Interviewer: The starting design is a nanobody against a transcobalamin-like C-terminal domain-containing protein from Bacillaceae.

Target: MKKFNWIFLLLTLSMFIVGCQANDQTSNTNGTVTITISENKQEEIIATKEIELNDETNLMTLMEENFDIVVEGDGFITAIEGEEQVPDNNLYWMYTVNGEQANVGASDFELSPNDKVNFDLQEVSY

Nanobody: EVQLVESGGGTVQPGGSLRLSCEVSGTSSALLIMGWDRQAPGKQRELVATIVLYSYKKYADSVKGRFAISRDKDKNTVYLEMNNLKPEDTAVYYCDVLYVPSDTGERRTSWGQGTQVTVSS

Co-folded model of the target and the binder:
């Protein structure tokens, strides 16, 4: 009856794999986020991507890796996917996270699994 | 509703400098634009400077290179550093904000009561 020894070796390998998974579970950075690029208060969708975090949670870094963006100054996105903001017409790239207007720049925002981000080119004026 | 309190106005000689401050307080809100307008006697109110979030700055042509707007991330405070002041800069300076209240999600504007800047020649 040699089947039990082989099963024991598989269980030992499984215990090693479980140990590796335990080390992997220490991060909430595994998972996906959804980033949508739109215009005119989401009336026109340019792109939507589901992006794996893979231990990268910085919003600016994910934008740089997954979209064609232009960044000016200390981390201001001025163009996304070839669509440039037009400050003279009060058109700016704004973003929300889970439907809430962000109050920090993208370089200062850390994402969580299942976050829904929307960058929208919209009129912002008094 | 937010409250805006301006400070830092006063009287200076031509060529002088002033720093205006505006502290914004109230319920939790996203501040989209913070800025400064001014109104001189007998004139229309005019935009002086704005900052969108923490980054994009816009100035009236008459103040470019002399005025600098900035915002404190840790305090909802906007500043206007005014250098090389001229008699034509004499005005009441108003702080203003465009914000999004977390309860409604709808954009709103608010204005301060103003602070006097006088440049006497």
């Amino acid at each position: 009856m040699k089947k039990f020894n082989w099963i024991f070796l598989l269980l030992t390998l499984s215990m090693f794999i479980v140990g590796c998974q335990a080390n992997d579970q220490t991060s909430n950075t595994n998972g996906t986020v959804t980033i949508t690029i739109s215009e005119n208060k989401q009336e026109e969708i340019i792109a939507t991507k589901e992006i794996e975090l893979n231990d990268e949670t910085n919003l600016m870094t994910l934008m740089e890796e997954n979209f064609d963006i232009v960044v000016e100054g200390d981390g201001f996105i001025t163009a996304i996917e070839g669509e440039e903001q037009v400050p003279d017409n009060n058109l700016y790239w704004m973003y929300t996270v889970n439907g809430e207007q962000a109050n920090v720049g993208a370089s200062d925002f850390e994402l969580s699994p299942n976050d829904k981000v929307n960058f929208d080119l919209q009129e912002v004026s008094y | 509703e937010v409250q805006l309190v301006e400070s830092g106005g006063g009287t200076v000689q031509p060529g002088g400098s002033l720093r205006l401050s505006c502290e914004v307080s109230g319920t939790s809100s996203a501040l989209l634009i913070m800025g400064w307008d001014r109104q001189a006697p007998g004139k229309q109110r005019e935009l002086v400077a704005t900052i969108v979030l923490y980054s994009y700055k816009k100035y009236a042509d008459s103040v470019k290179g002399r005025f600098a707007i900035s915002r404190d991330k840790d305090k909802n405070t906007v500043y206007l550093e005014m250098n090389n002041l001229k008699p034509e800069d004499t005005a009441v300076y108003y702080c203003d904000v465009l914000y999004v209240p977390s309860d409604t999600g709808e954009r709103r504007t608010s204005w301060g009561q103003g602070t006097q800047v006088t440049v006497s020649s």

How does it sit?

Designer: Numbering each chain sequentially, the binder's CDR2 lies against target Phe76, Tyr92 and Met94, while CDR1 and CDR3 gather around the target's tail, Val124 to Tyr126. All structures and binding changes here are computed predictions, not measurements.

Interviewer: Where does the binder variant with p.Leu31Ile and p.Ser55Ala land relative to the start?

Designer: Above it in predicted binding, so it becomes the incumbent, the design that later edits build on. Binder Ile31 now grazes target Asn103, and Ala55 keeps serine's contact with target Phe76. Shedding a hydroxyl may suit that aromatic neighbour, though neither edit is isolated.

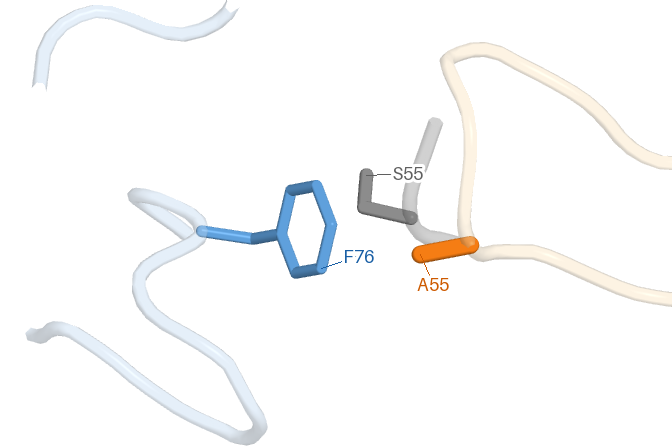
Binder p.Ser55Ala beside target Phe76, with the old side chain gray, the new one orange and the target blue. In every panel, a dashed line is a polar contact in that particular model; the text counts only contacts that most of the models share.

Interviewer: If I introduce p.Tyr56Phe, p.Leu98Ile and p.Ser102Thr, does binding go down?

Designer: Yes, it is predicted to drop. Binder Phe56 reaches target Phe76 and Thr78 but lacks the hydroxyl that bonded to target Gln85, a possible cost. In CDR3, residue 98 still meets target Tyr126, and 102 has no lasting contact.

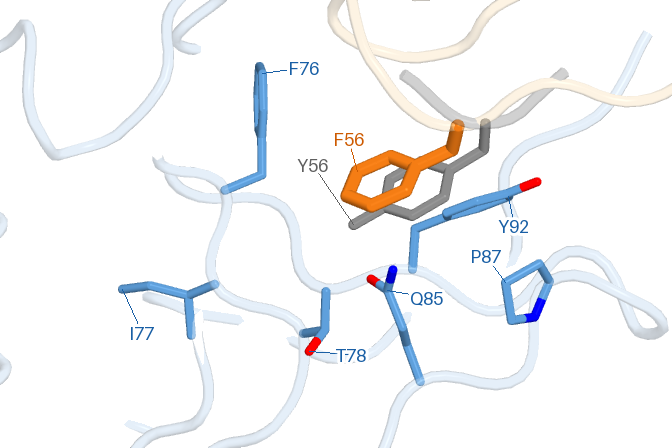
Binder p.Tyr56Phe among target Phe76, Thr78, Gln85 and Tyr92.

Interviewer: What happens when the binder carries p.Leu98Ile and p.Arg108Glu?

Designer: Predicted binding deteriorates. Binder Ile98 rests against target Tyr126 as leucine did, and residue 108 stays off the target, so the contacts don't explain the loss.

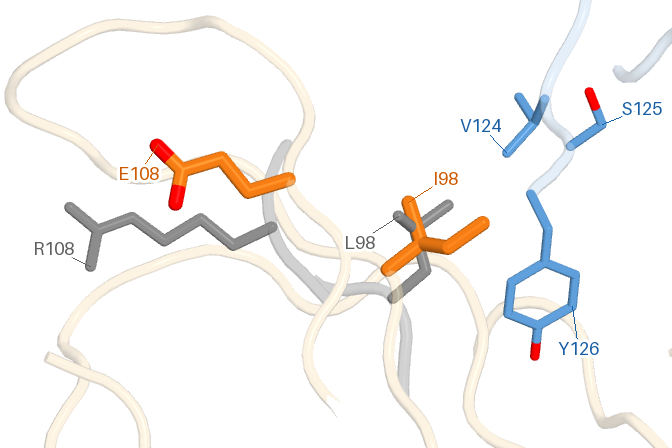
Binder p.Leu98Ile and p.Arg108Glu with target Val124, Ser125 and Tyr126.

Interviewer: Does p.Gly26Leu with p.Leu98Met retain, exceed or fall short of the incumbent's binding?

Designer: It exceeds it in the prediction, and both edits stay. Binder Leu26 in CDR1 finds no partner, while Met98 remains on target Tyr126. Binder Leu47 also reaches that ring, and Val52 meets target Val124. Flexible methionine may help the tail settle.

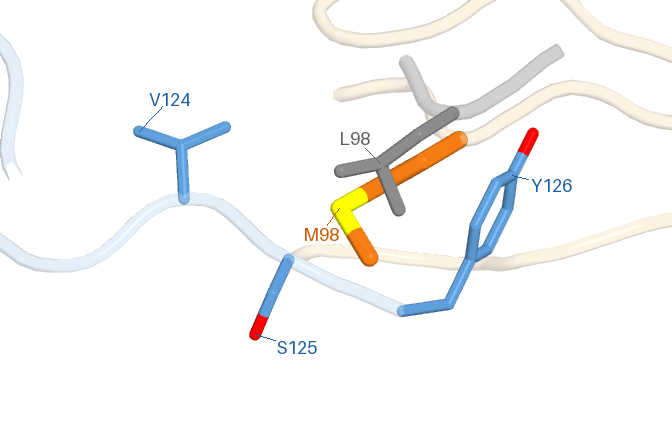
Binder p.Leu98Met beside target Val124, Ser125 and Tyr126.

Interviewer: Suppose I claim that p.Leu32Ile, p.Ile33Trp and p.Thr109Met make a better binder. Do you agree?

Designer: I disagree; modelled binding is far worse. Binder residues 32 and 109 keep their partners, but Trp33 touches only target Tyr126, where isoleucine also covered Val124 and Ser125. The bulky ring may fit the tail poorly.

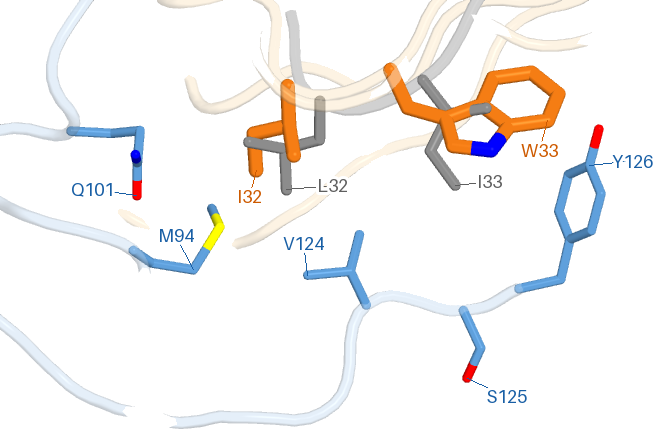
Binder p.Leu32Ile and p.Ile33Trp with target Met94, Gln101 and Val124 to Tyr126.

Interviewer: Where does p.Lys58Arg with p.Thr109Lys land?

Designer: Below the incumbent in predicted binding. Binder Arg58 in CDR2 keeps hydrogen bonds to target Asn90 and the Pro87 backbone but loses the one to Tyr92, which may matter. Binder Lys109 stays against target Tyr126, while binder Ala30 leaves target Asn103.

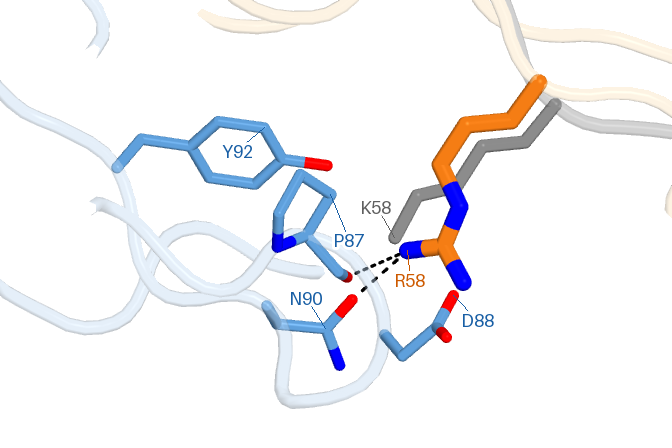
Binder p.Lys58Arg near target Pro87, Asp88, Asn90 and Tyr92.

Interviewer: If I introduce p.Ala30Ser and p.Lys58Trp, does binding go down?

Designer: Yes, computed binding drops steeply. Binder Trp58 leans on target Pro87 without any of lysine's hydrogen bonds, and Ser30 only brushes target Gln101 and Asn103, where alanine sat snugly. The pose shifts and loses some tail contact. Either edit could be responsible.

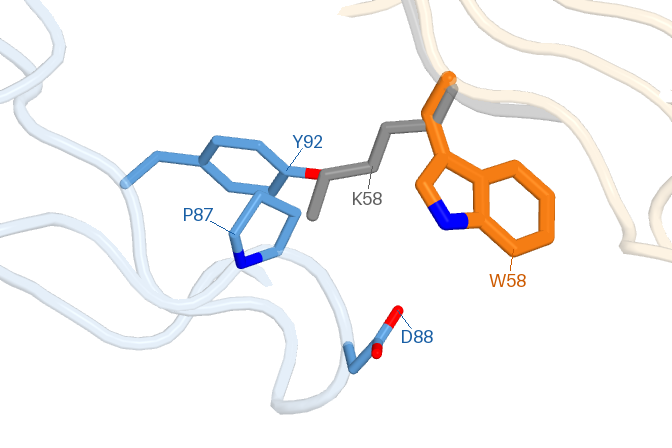
Binder p.Lys58Trp near target Pro87, Asp88 and Tyr92, with the old binder laid onto the new pose.

Interviewer: What happens with p.Leu53Phe and p.Tyr54Pro?

Designer: Binding is expected to weaken. Binder residue 53 moves from target Tyr92 and Met94 to Asn103 and Val104, while binder residue 54 leaves target Asn103 for Met94 and Tyr95. A larger ring beside a rigid proline may reshape CDR2, and the whole pose moves.

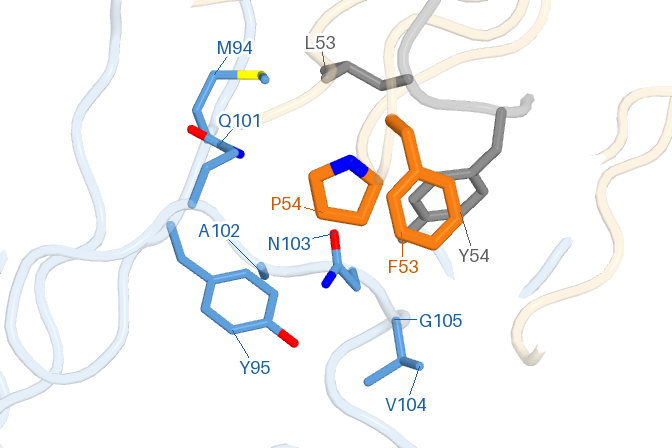
Binder p.Leu53Phe and p.Tyr54Pro with target Met94, Tyr95, Asn103 and Val104.

Interviewer: Does the variant with p.Tyr54Gly, p.Lys58Arg and p.Thr109Lys match, exceed or trail the incumbent?

Designer: It exceeds it in predicted binding, and all three carry forward. The latter two lost as a pair, so glycine makes the difference in this combination. Binder Gly54 gives up target Asn103, but its backbone freedom may let the loop reseat. In the shifted pose, binder Leu53 gains target Phe76 and Tyr95, Arg58 forms a salt bridge with target Asp88, and Lys109 lies against target Tyr126.

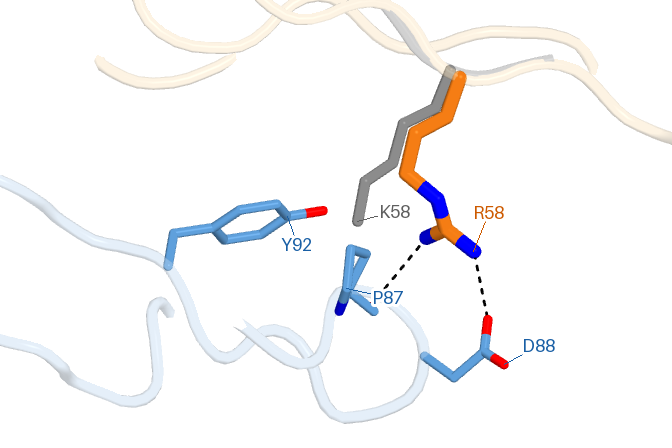
Binder p.Lys58Arg near target Pro87, Asp88 and Tyr92, with the old binder overlaid on the new pose.

Interviewer: My claim is that p.Ile31Pro, p.Arg108Glu and p.Lys109Thr improve binding. Agree or disagree?

Designer: Disagree; it is predicted to be worse. Binder Thr109 keeps target Tyr126, but Glu108 loses a faint touch there, as Pro31 does at target Ala102. Binder Leu32 leaves target Met94, and binder Lys57 loses its salt bridge to target Asp74. Proline may disturb CDR1, though it isn't isolated.

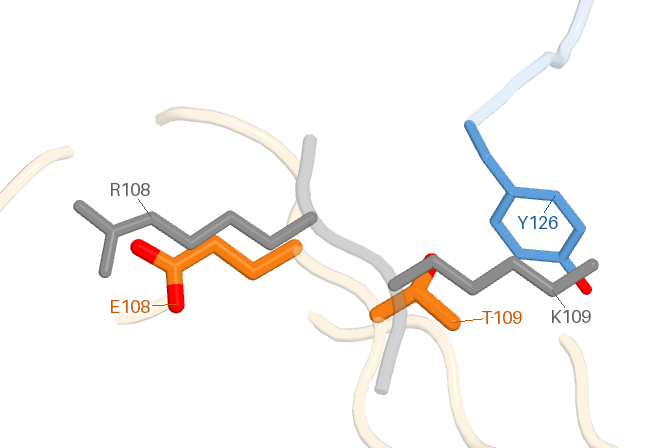
Binder p.Lys109Thr and p.Arg108Glu with target Tyr126.

Interviewer: Where does p.Val52Glu with p.Ala55Trp land?

Designer: Far below the incumbent, and the prediction cannot place the binder reliably. In the incumbent, Val52 sits against target Phe76 and Tyr92, and Ala55 touches target Phe76 and bonds backbone to backbone with target Asp74. Charge, bulk or both plausibly disrupt that close fit.

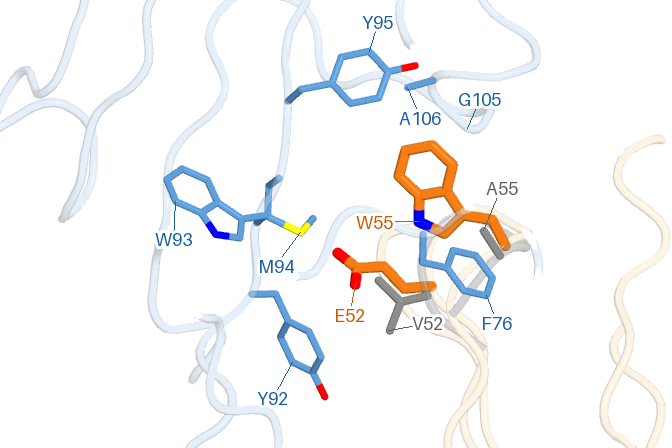
Binder p.Val52Glu and p.Ala55Trp with target Phe76, Tyr92 and Met94.

Interviewer: If I introduce p.Leu26Gly, p.Met98Ile, p.Ser102Lys and p.Arg108Glu, does binding go down?

Designer: No, predicted binding goes up, making this the incumbent. Binder Ile98 keeps target Val124 and Tyr126 but drops Ser125, and the other edited sites contribute little or no contact. Elsewhere, binder Ile33 gains target Tyr92, and binder Arg107 bonds to target Gln101. The cause is unclear, but binder Ile98 and Glu108 lost together earlier, so context seems to matter.

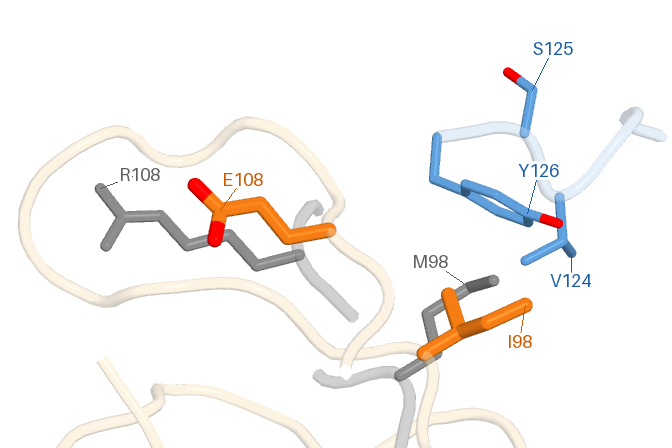
Binder p.Met98Ile and p.Arg108Glu beside target Val124, Ser125 and Tyr126.

Interviewer: What happens when the binder carries p.Pro101Asn and p.Gly105Lys?

Designer: Modelled binding stays about level, so the incumbent stands. Neither CDR3 position engages the target steadily, before or after.

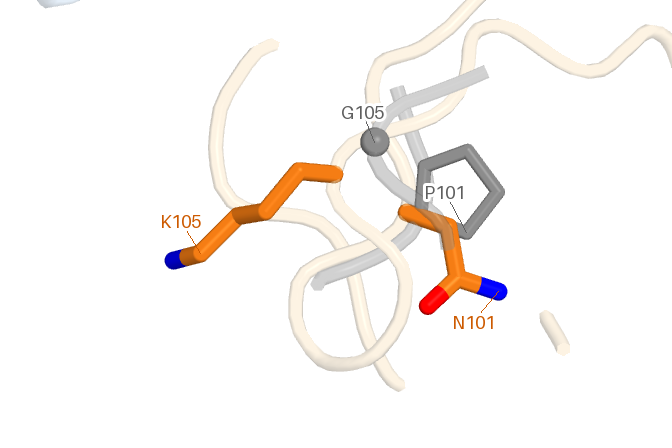
Binder p.Pro101Asn and p.Gly105Lys, with no target residue near enough to draw.

Interviewer: Does p.Tyr56Phe with p.Ile98Arg retain, exceed or fall short of the incumbent's binding?

Designer: It falls far short in the prediction. Binder Phe56 again forfeits the hydrogen bond to target Gln85. Binder Arg98 bonds to target Asn90 and the Val124 backbone, but puts a charge where isoleucine offered a nonpolar surface. Those new bonds may not repay the cost of stripping away its water.

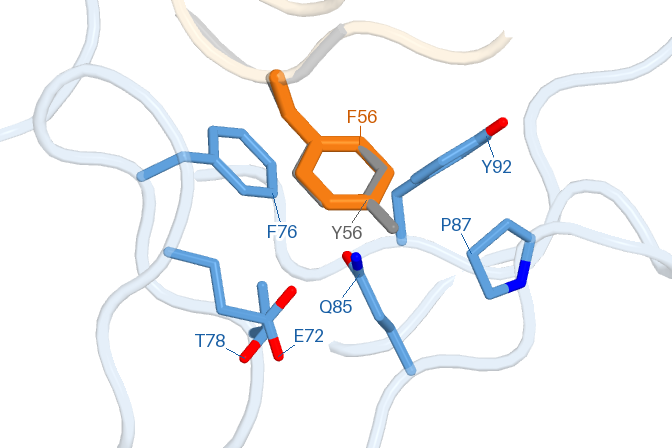
Binder p.Tyr56Phe among target Glu72, Phe76, Gln85 and Tyr92.

Interviewer: Would you agree that p.Ser28Ile, p.Leu32Gln and p.Pro101Asn make a better binder?

Designer: I agree; predicted binding improves, and the edits are kept. Binder Gln32 preserves leucine's contacts with target Met94 and Gln101 and adds a hydrogen bond to the latter, while the backbone of binder Ile31 bonds to target Asn103. Binder residues 28 and 101 stay clear of the target, so glutamine is the likeliest contributor, though unproven.

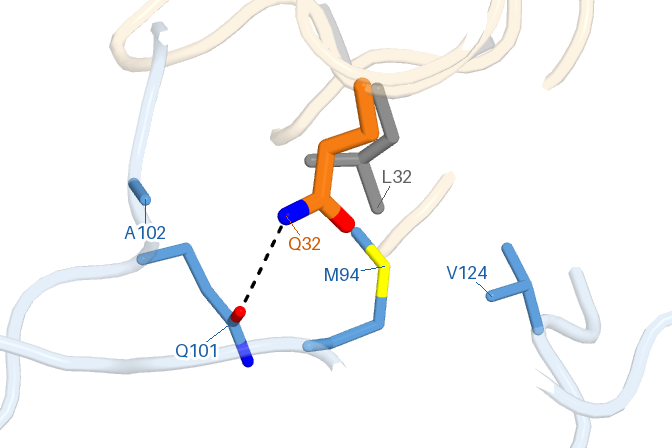
Binder p.Leu32Gln with target Met94, Gln101, Ala102 and Val124.

Interviewer: Which design is best overall?

Designer: That variant, which has a confidently modelled interface and far better predicted binding than the start: EVQLVESGGGTVQPGGSLRLSCEVSGTISAIQIMGWDRQAPGKQRELVATIVLGAYKRYADSVKGRFAISRDKDKNTVYLEMNNLKPEDTAVYYCDVIYVNKDTGEREKSWGQGTQVTVSS

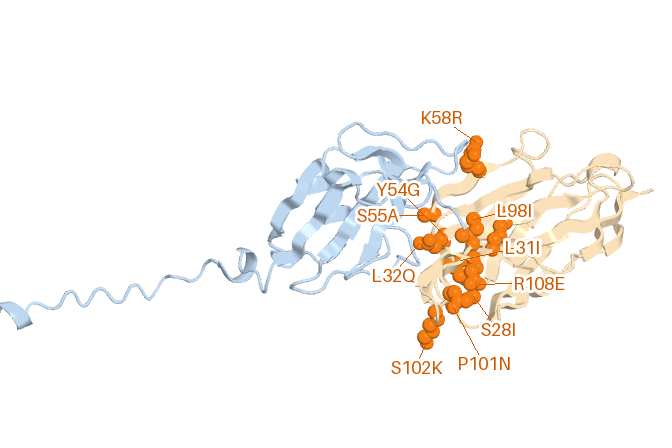
The final complex, with the target pale blue, the binder pale orange and side chains that differ from the start as orange spheres.

Interviewer: What does this target want from a binder?

Designer: The predictions favor compact nonpolar side chains at binder 52, 53 and 55 against the target's Phe76, Tyr92 and Met94 patch, with glycine at binder 54. Around that patch they favor polar partners: binder Tyr56 for target Gln85, Gln32 for target Gln101, and positive charges at binder 57, 58 and 73 for target Asp74, Asp88 and Asp108. The target's tail suits aliphatic residues at binder 33 and 98.

They disfavor variants with tryptophan at binder 33, 55 or 58, charge at 52 or 98, proline at 31 or 54, or no hydroxyl at 56. Each of those came with other edits, so the individual warnings remain inferences.